Guess the Mutation: A Minibinder Against a Bacterial Cytidylyltransferase

The target is 2-C-methyl-D-erythritol 4-phosphate cytidylyltransferase from Gammaproteobacteria.

Target sequence: MNNKVWAVVPAAGIGSRMQADRPKQYLILNNQPVIVHSLQRLISHPLIEGVVVALSANDPYWPSLNLPSHWPIHTTLGGEHRADSVSNALEFLKNLTQRDPWVLVHDAARPCIRHSDIDSMLQQLSDDPVGGILGVPLSETIKRVNADNTIEATVDRTGLWRASTPQMFRLRGLAEALTQAKQCNINVTDEASAMEFMGLVPKMVAGHADNIKITLPQDLALAALFLQQQNNGEAA

Starting binder: SRISEEEFFAERRRELEEAVARGENPEVARFLIAKRALVSLPERRGMQVPIIEYDDDAEELERRAREILR

The two are predicted to dock like this:
Amino acid sequence: MNNKVWAVVPAAGIGSRMQADRPKQYLILNNQPVIVHSLQRLISHPLIEGVVVALSANDPYWPSLNLPSHWPIHTTLGGEHRADSVSNALEFLKNLTQRDPWVLVHDAARPCIRHSDIDSMLQQLSDDPVGGILGVPLSETIKRVNADNTIEATVDRTGLWRASTPQMFRLRGLAEALTQAKQCNINVTDEASAMEFMGLVPKMVAGHADNIKITLPQDLALAALFLQQQNNGEAA
Amino acid sequence: SRISEEEFFAERRRELEEAVARGENPEVARFLIAKRALVSLPERRGMQVPIIEYDDDAEELERRAREILR
Repeated sequence: MNNKVWAVVPAAGIGSRMQADRPKQYLILNNQPVIVHSLQRLISHPLIEGVVVALSANDPYWPSLNLPSHWPIHTTLGGEHRADSVSNALEFLKNLTQRDPWVLVHDAARPCIRHSDIDSMLQQLSDDPVGGILGVPLSETIKRVNADNTIEATVDRTGLWRASTPQMFRLRGLAEALTQAKQCNINVTDEASAMEFMGLVPKMVAGHADNIKITLPQDLALAALFLQQQNNGEAA
Repeated sequence: SRISEEEFFAERRRELEEAVARGENPEVARFLIAKRALVSLPERRGMQVPIIEYDDDAEELERRAREILR
């Protein structure tokens, strides 16, 4: 088992778009905070050695989660942007290992990630020189819209995908890419874009559409339905 | 050439002792050792990798390993 895999969960965002009194990852889904579902899916995967969670300073919700004490979870301080939180977590990992493991960077607000999608990533990417990300092809007509809300054009969706997480890269290569992007004042929105900035070519891995991110209130009800279907073996 | 239950758990105890000697948290180490062992058991024919539930601890994973070894 020389191919140990780690997960990184940036969770330092304070998110207020849902008009709730707490960040999205701490909203309740099936009697547990959203982040607990995301962590459980990672921890329960057989090949994931541990998880590093990047938290905002003085996070008032994390201490009350009452997570199982046997879960291999580490915490570190996040940063100003999501990319800084990921970079801090990767630096924490460098202090835990002399090796260059695969790292799965996963959104705290994606509670429905399937083990079969993680398995597909590991199968497709473990011999890849760069790595890749999970996503699905666009299935809807896409419009480009002007500032006055008129339609400029229908976008050709051939080859366009909705990017998601996990995003899978080697520890040291990803840490270097994020550092270089920051030094050049490039504010990346995901790990793949940092790798692209370095001139590398990440792969796209097809996953399932139920790997939604909780961003709006109605997403909680949809996530609950997906978890129910998955627990009944319909999506496994 | 099946590994006996006794041999299997003797190996897990040695792994745990080594992890604790390195300063690892014993409860976390026991859980990880049990999880890795369930992936590697050679007698698990035709079975998918086990689903690990929220409250499954090392004791439960070890119980599952005993079931496979029988």

Every structure here is a computed model, and whether a mutation helps, hurts or leaves binding unchanged is also a computed judgement, not a measurement.

Trial 1 is E53G. The binder's E53 sits in a loop and makes only slight contact with the target's Q40. What happens when this charged side chain is removed altogether?

Prediction: binding is stronger, and G53 joins the baseline. G53 still only grazes Q40, so the contacts don't explain the gain. They do suggest that the glutamate was contributing little there.

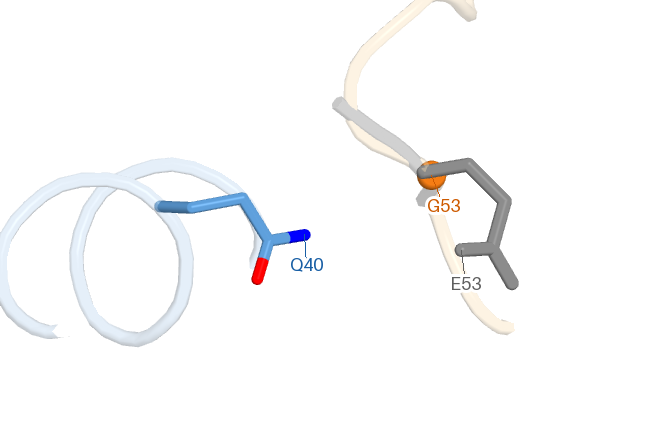
E53G in the binder, with the old side chain in gray, the new residue in orange and the target's Q40 in blue. Here and below, any dashes link polar atoms that lie close in one sampled model; the discussion ignores those that don't recur across predictions.

Trial 2 joins two mutations in the binder's helix 2, L32D + K35M. L32 packs against the target's E49 and P72. K35 hydrogen-bonds to the backbone of I43, H45 and I48 and lies against H45 and P46. Can the helix take both changes?

Prediction: the pair is strongly disfavored by the calculation, and the baseline stays. The model finds no binding arrangement it can trust. D32 would place a negative charge near the target's E49, while M35 cannot make the lysine's hydrogen bonds. Either could be to blame, and this trial can't separate them.

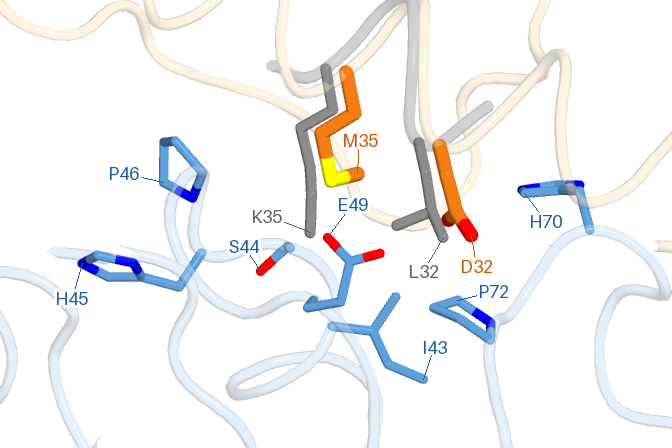
L32D + K35M laid onto the earlier pose, with the target's I43, S44, H45, P46, E49, H70 and P72.

Trial 3 returns to L32 alone, with L32K. The leucine touches the target's E49 and P72, and lysine brings a positive charge close to that glutamate. Is the new charge worth the lost leucine?

Prediction: the variant is less likely to bind, by the model, and is not kept. K32 does form a salt bridge with E49 and still packs on E49 and P72. But the pose shifts: the binder's Y54 loses P68 and W71, and D56 loses its backbone hydrogen bond to H70. The new salt bridge probably doesn't repay those losses.

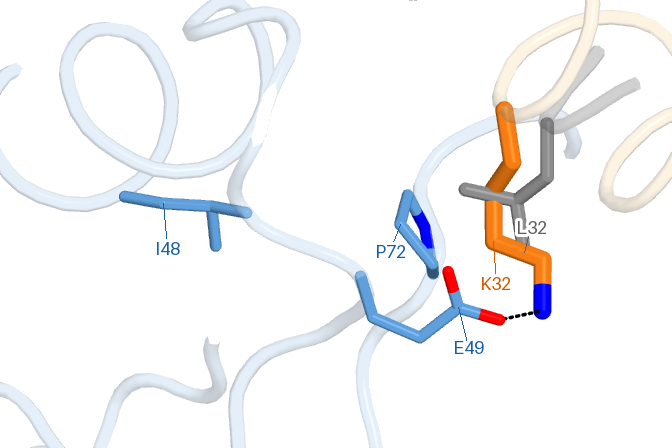
L32K in the binder, with the target's I48, E49 and P72.

Trial 4 is I52S + D57Y, both in binder loops. I52 hydrogen-bonds through its backbone to the target's Q40 and packs on S44, while D57 rests against H70. How does the loop region respond?

Prediction: this version falls far behind, and the baseline is unchanged. No dependable pose emerges. Serine gives up nonpolar bulk, and tyrosine swaps a small charged residue for a large aromatic one. Either may matter, and the trial doesn't say which.

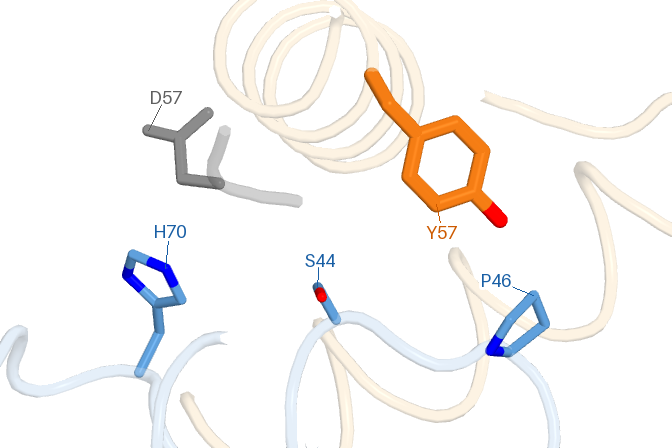
D57Y laid onto the earlier pose, with the target's S44, P46 and H70.

Trial 5 combines F31H + I52V. F31, in helix 2, packs on the target's I43, H70 and P72. I52 again offers its backbone hydrogen bond to Q40 and its packing on S44. Are these milder swaps tolerated?

Prediction: affinity is expected to drop sharply, so neither mutation is kept. The modelled complex is not reliable enough to read new contacts from. Histidine is more polar than phenylalanine, which may suit this partly nonpolar site poorly, but the share owed to I52V is unknown.

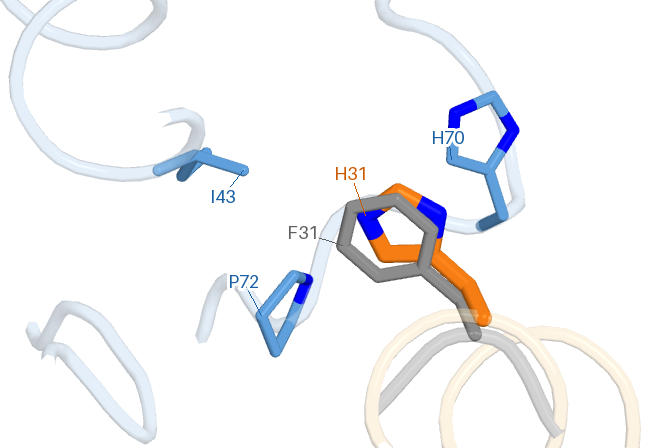
F31H laid onto the earlier pose, with the target's I43, H70 and P72.

Trial 6 is I52Q + Y54M. Alongside I52, it alters Y54, a loop residue that packs on the target's V36, Q40, P68 and W71. Can a flexible methionine stand in for the tyrosine?

Prediction: binding is much weaker, and the baseline holds. The model can't place the variant with confidence. Methionine lacks the aromatic ring and glutamine is more polar than isoleucine, so both are plausible causes.

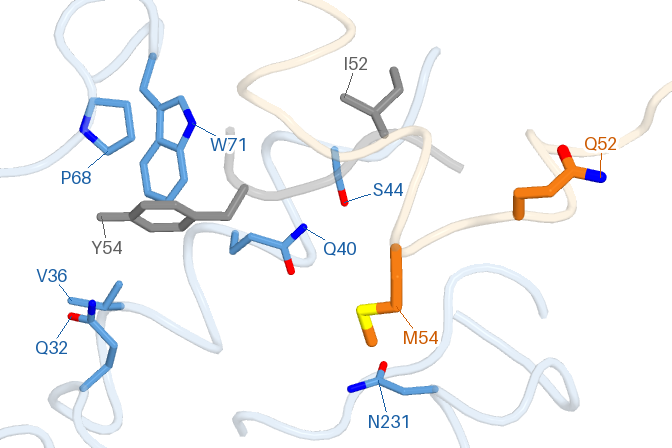
I52Q + Y54M laid onto the earlier pose, with the target's Q32, V36, Q40, S44, P68, W71 and N231.

Trial 7 is V39A. V39 lies in helix 2 and packs on the target's P46. How much does trimming this small side chain matter?

Prediction: the mutation is heavily disfavored by the calculation and is dropped. No credible pose is found. Alanine offers less nonpolar surface to P46, though so small a trim hardly seems enough to account for so large a fall.

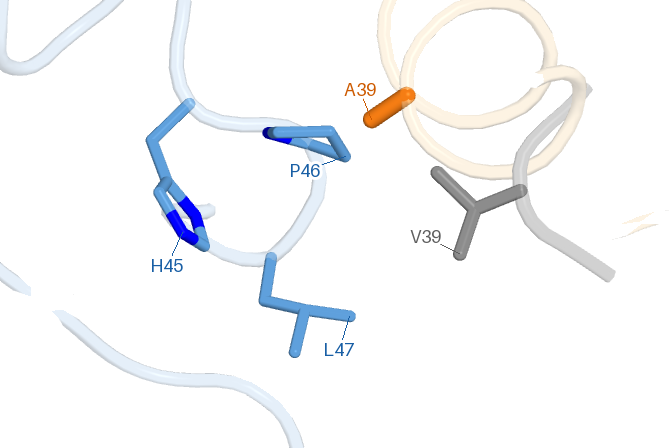
V39A laid onto the earlier pose, with the target's H45, P46 and L47.

Trial 8 pairs V28P + K35R in helix 2. V28 packs on the target's H70, W71 and P72. K35 holds the backbone of I43, H45 and I48 and touches H45 and P46. Arginine keeps the positive charge; what does the pair do?

Prediction: the double mutant comes out far behind, and the baseline remains. Its pose can't be trusted. Proline is a poor fit within a helix, which is one likely reason, but K35R is not cleared by this trial.

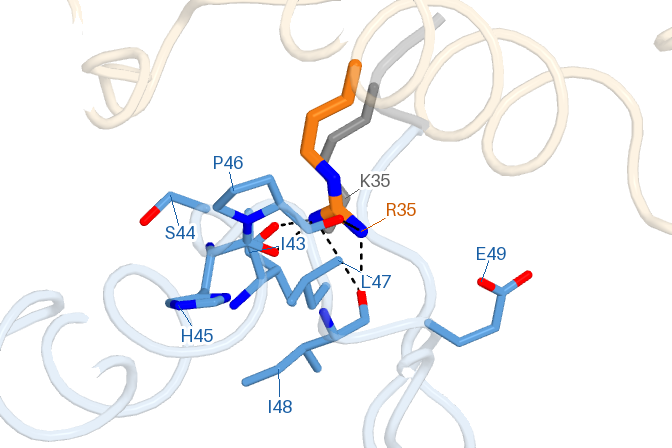
K35R in the binder, with the target's I43, S44, H45, P46, L47, I48 and E49.

Trial 9 is R12M. R12 is in helix 1 and has no steady contact with the target. Is a residue like this free to change?

Prediction: apparently not; the variant is much less likely to bind, by the model, and is rejected. The modelled placement becomes unreliable. No interface contact explains this. An effect on the binder's own fold is possible, but nothing here shows it.

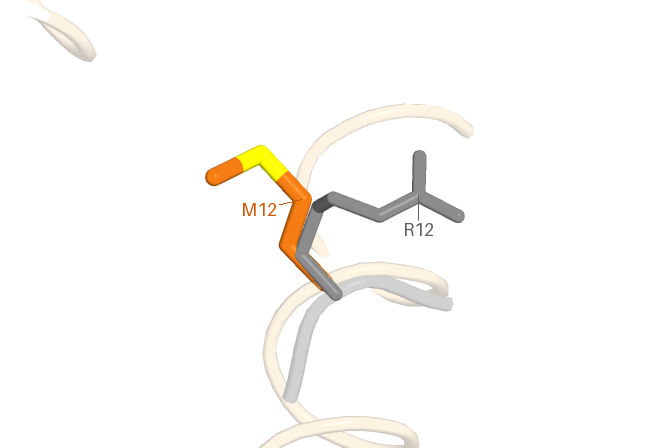
R12M in the binder, where no target residue is close enough to be drawn.

Trial 10 is R36H. R36, in helix 2, forms a salt bridge with the target's E49 but also sits near K4, which carries the same charge. Does histidine ease that tension or waste the arginine?

Prediction: binding is weaker, and R36 stays in the baseline. The binder settles into a different pose, in which H36 packs on the target's H70. Losing the salt bridge with E49 is the likely cost.

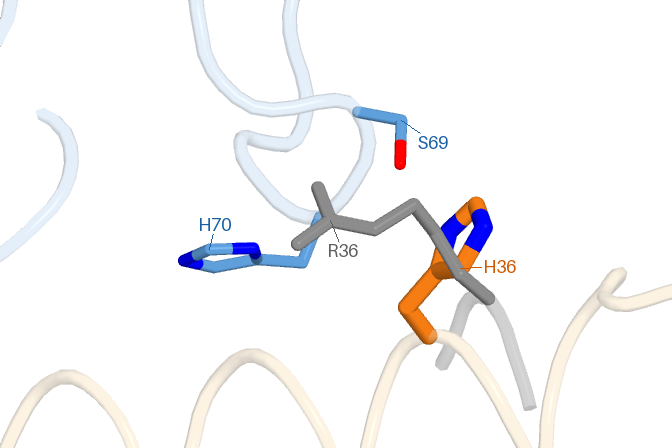
R36H, with the old binder laid onto the new pose and the target's S69 and H70.

Trial 11 is V28R. The valine packs on the target's H70, W71 and P72. Arginine is longer, charged and able to hydrogen-bond. Does the extra reach help?

Prediction: the mutation is disfavored, and the baseline stands. R28 packs on H70 and P72 and hydrogen-bonds to the backbone of W71 and I73, while the binder's D57 loses its contact with H70. On contacts alone this looks like a fair trade, so they don't fully explain the result.

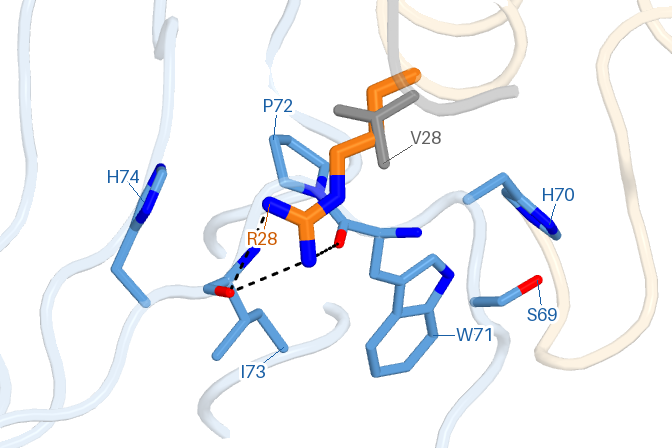
V28R in the binder, with the target's S69, H70, W71, P72, I73 and H74.

Trial 12 is F31N, a single change at the phenylalanine that packs on the target's I43, H70 and P72. What if a small polar side chain takes its place?

Prediction: affinity is expected to fall steeply, and F31 is retained. The model offers no pose worth relying on. Asparagine has neither the aromatic ring nor the nonpolar surface, the most likely reason for the loss.

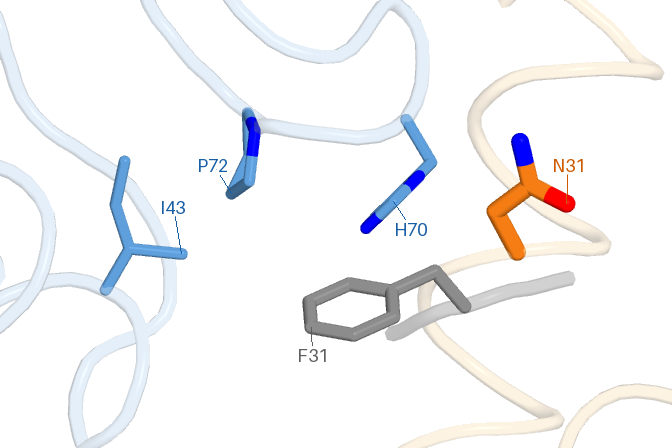
F31N laid onto the earlier pose, with the target's I43, H70 and P72.

Trial 13 is E27R + Y54F. E27, in helix 2, hydrogen-bonds to the target's S69 and packs on S69 and H70. Y54 packs on V36, Q40, P68 and W71. One mutation reverses a charge; the other removes only a hydroxyl. What is the sum?

Prediction: the pair comes out far behind, and the baseline is untouched. Again, the pose is too uncertain to interpret. Reversing the charge at position 27 is the more drastic change, but the trial can't assign the blame.

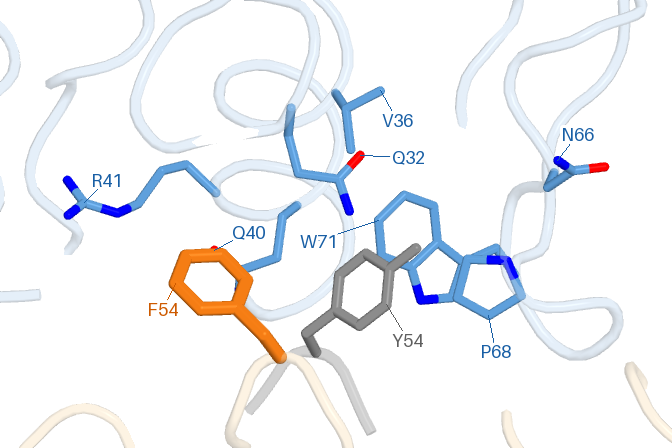
Y54F laid onto the earlier pose, with the target's Q32, V36, Q40, R41, N66, P68 and W71.

Trial 14 is K35R + I52T. K35 grips the target backbone at I43, H45 and I48 and packs on H45 and P46; I52 bonds to Q40 through its backbone and packs on S44. Do two fairly conservative swaps pass together?

Prediction: binding is far weaker, and both are discarded. No convincing pose appears. Arginine is bulkier than lysine and threonine more polar than isoleucine, so either could disturb the fit.

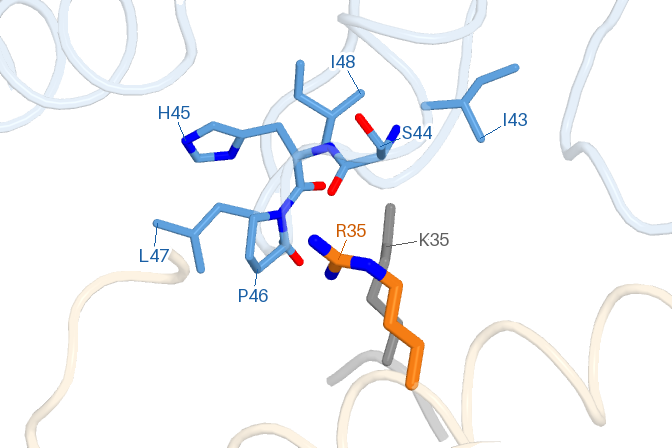
K35R laid onto the earlier pose, with the target's I43, S44, H45, P46, L47 and I48.

Trial 15 is Y54T, which tests this tyrosine alone. It packs on the target's V36, Q40, P68 and W71. Can threonine, which keeps a hydroxyl but no ring, do the job?

Prediction: the variant falls far behind the baseline, which keeps Y54. The modelled complex loses its reliability. The missing aromatic bulk is the likely reason.

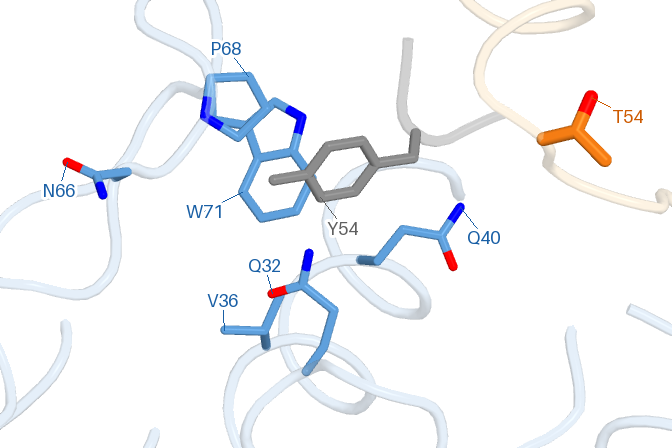
Y54T laid onto the earlier pose, with the target's Q32, V36, Q40, N66, P68 and W71.

Trial 16 is F31W + I51A. F31 packs on the target's I43, H70 and P72, while I51, in a loop, has no steady target contact. What does a larger aromatic do here, alongside a trimmed loop residue?

Prediction: the pair is favored by the calculation, and both mutations enter the baseline. W31 keeps all three of the phenylalanine's contacts, and A51 still touches nothing steadily. The binder's I52 loses its packing on S44, and D57 its packing on H70. Tryptophan's larger aromatic surface may help, but I51A could share the credit.

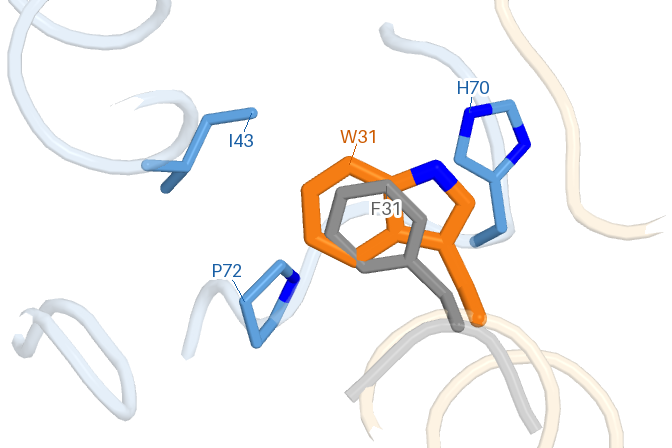
F31W in the binder, with the target's I43, H70 and P72.

Trial 17 is V39A + P42A, both in helix 2. V39 packs on the target's P46, and P42 has no steady target contact. V39A has been tried alone, on an earlier baseline. What happens in this new setting?

Prediction: binding is much stronger, and both mutations are carried forward. A39 still packs on P46, and the binder's K35 now also packs on S44 and H45. E24 comes near the target's E49, a like-charge pairing that shouldn't help. Alanine suits a helix better than proline does, so P42A may be what makes V39A tolerable, but the baseline has changed too, and no trial isolates either cause.

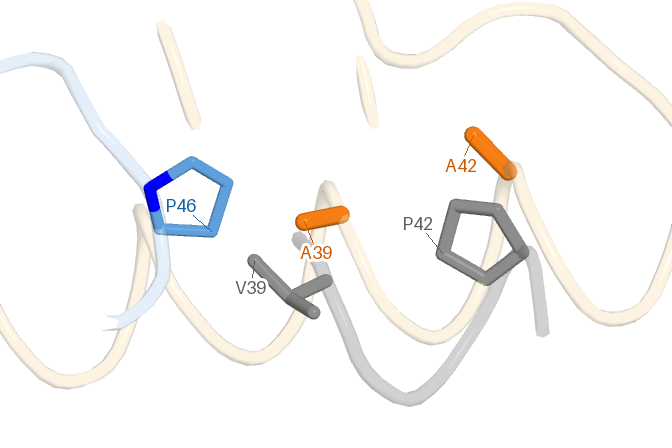
V39A + P42A in the binder, with the target's P46.

Trial 18 is V28L + G53E. V28 packs on the target's H70 and P72, and G53 grazes Q40. One mutation adds a little nonpolar bulk; the other restores the starting glutamate. Does the baseline absorb them?

Prediction: the double mutant is strongly disfavored, and the baseline survives. No trustworthy pose is found. Leucine's extra size may crowd the site and the glutamate may be unwelcome, but the two effects are not separated.

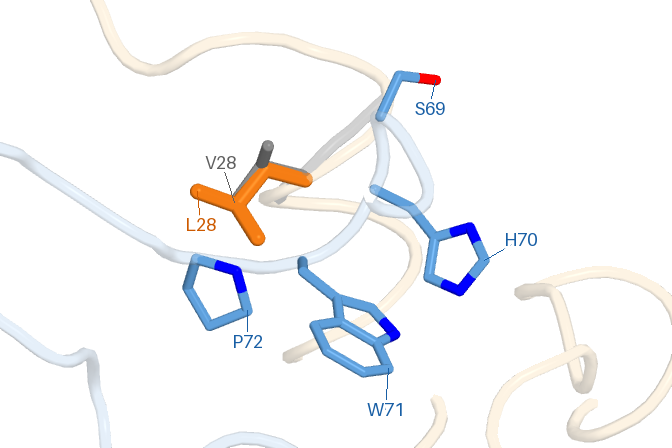
V28L laid onto the earlier pose, with the target's S69, H70, W71 and P72.

The overall best is therefore the design from trial 17, which carries E53G, F31W, I51A, V39A and P42A and is predicted to bind far better than the start.

Final binder: SRISEEEFFAERRRELEEAVARGENPEVARWLIAKRALASLAERRGMQVPAIGYDDDAEELERRAREILR

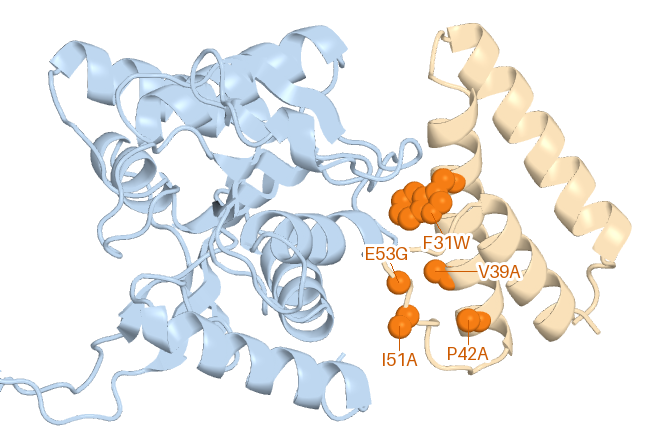
The whole final complex, with the target in pale blue, the binder in pale orange and the side chains that differ from the start as orange spheres.

What does this target want from a binder? The predictions favor a helix carrying most of the interface, supported by a loop. At position 31 they favor a large, mostly nonpolar aromatic against the target's I43, H70 and P72: asparagine fails alone and histidine fails in a pair, while tryptophan succeeds in a pair. Position 32 favors leucine, since even a lysine that gains a salt bridge with E49 comes out behind. Position 28 favors compact valine; arginine is weaker alone, and proline and leucine fail only in company.

Charge matters at specific places. R36 appears valuable for its salt bridge with E49. K35, which holds the target's backbone, is best left as lysine, though its replacements were tested only in pairs. E27, bonded to S69, deserves the same caution.

In the loop, Y54 favors an aromatic ring: threonine fails alone, while methionine and phenylalanine fail in pairs. I52 is also best kept, although every substitute there came with a second mutation. Glycine is preferred to glutamate at position 53.

Two warnings remain. R12 touches nothing on the target, yet changing it is predicted to be costly, so a lack of contact doesn't make a position free. And V39A loses badly on one baseline but belongs to a winning pair on another, so a small nonpolar residue facing P46 has to be judged together with the rest of its helix.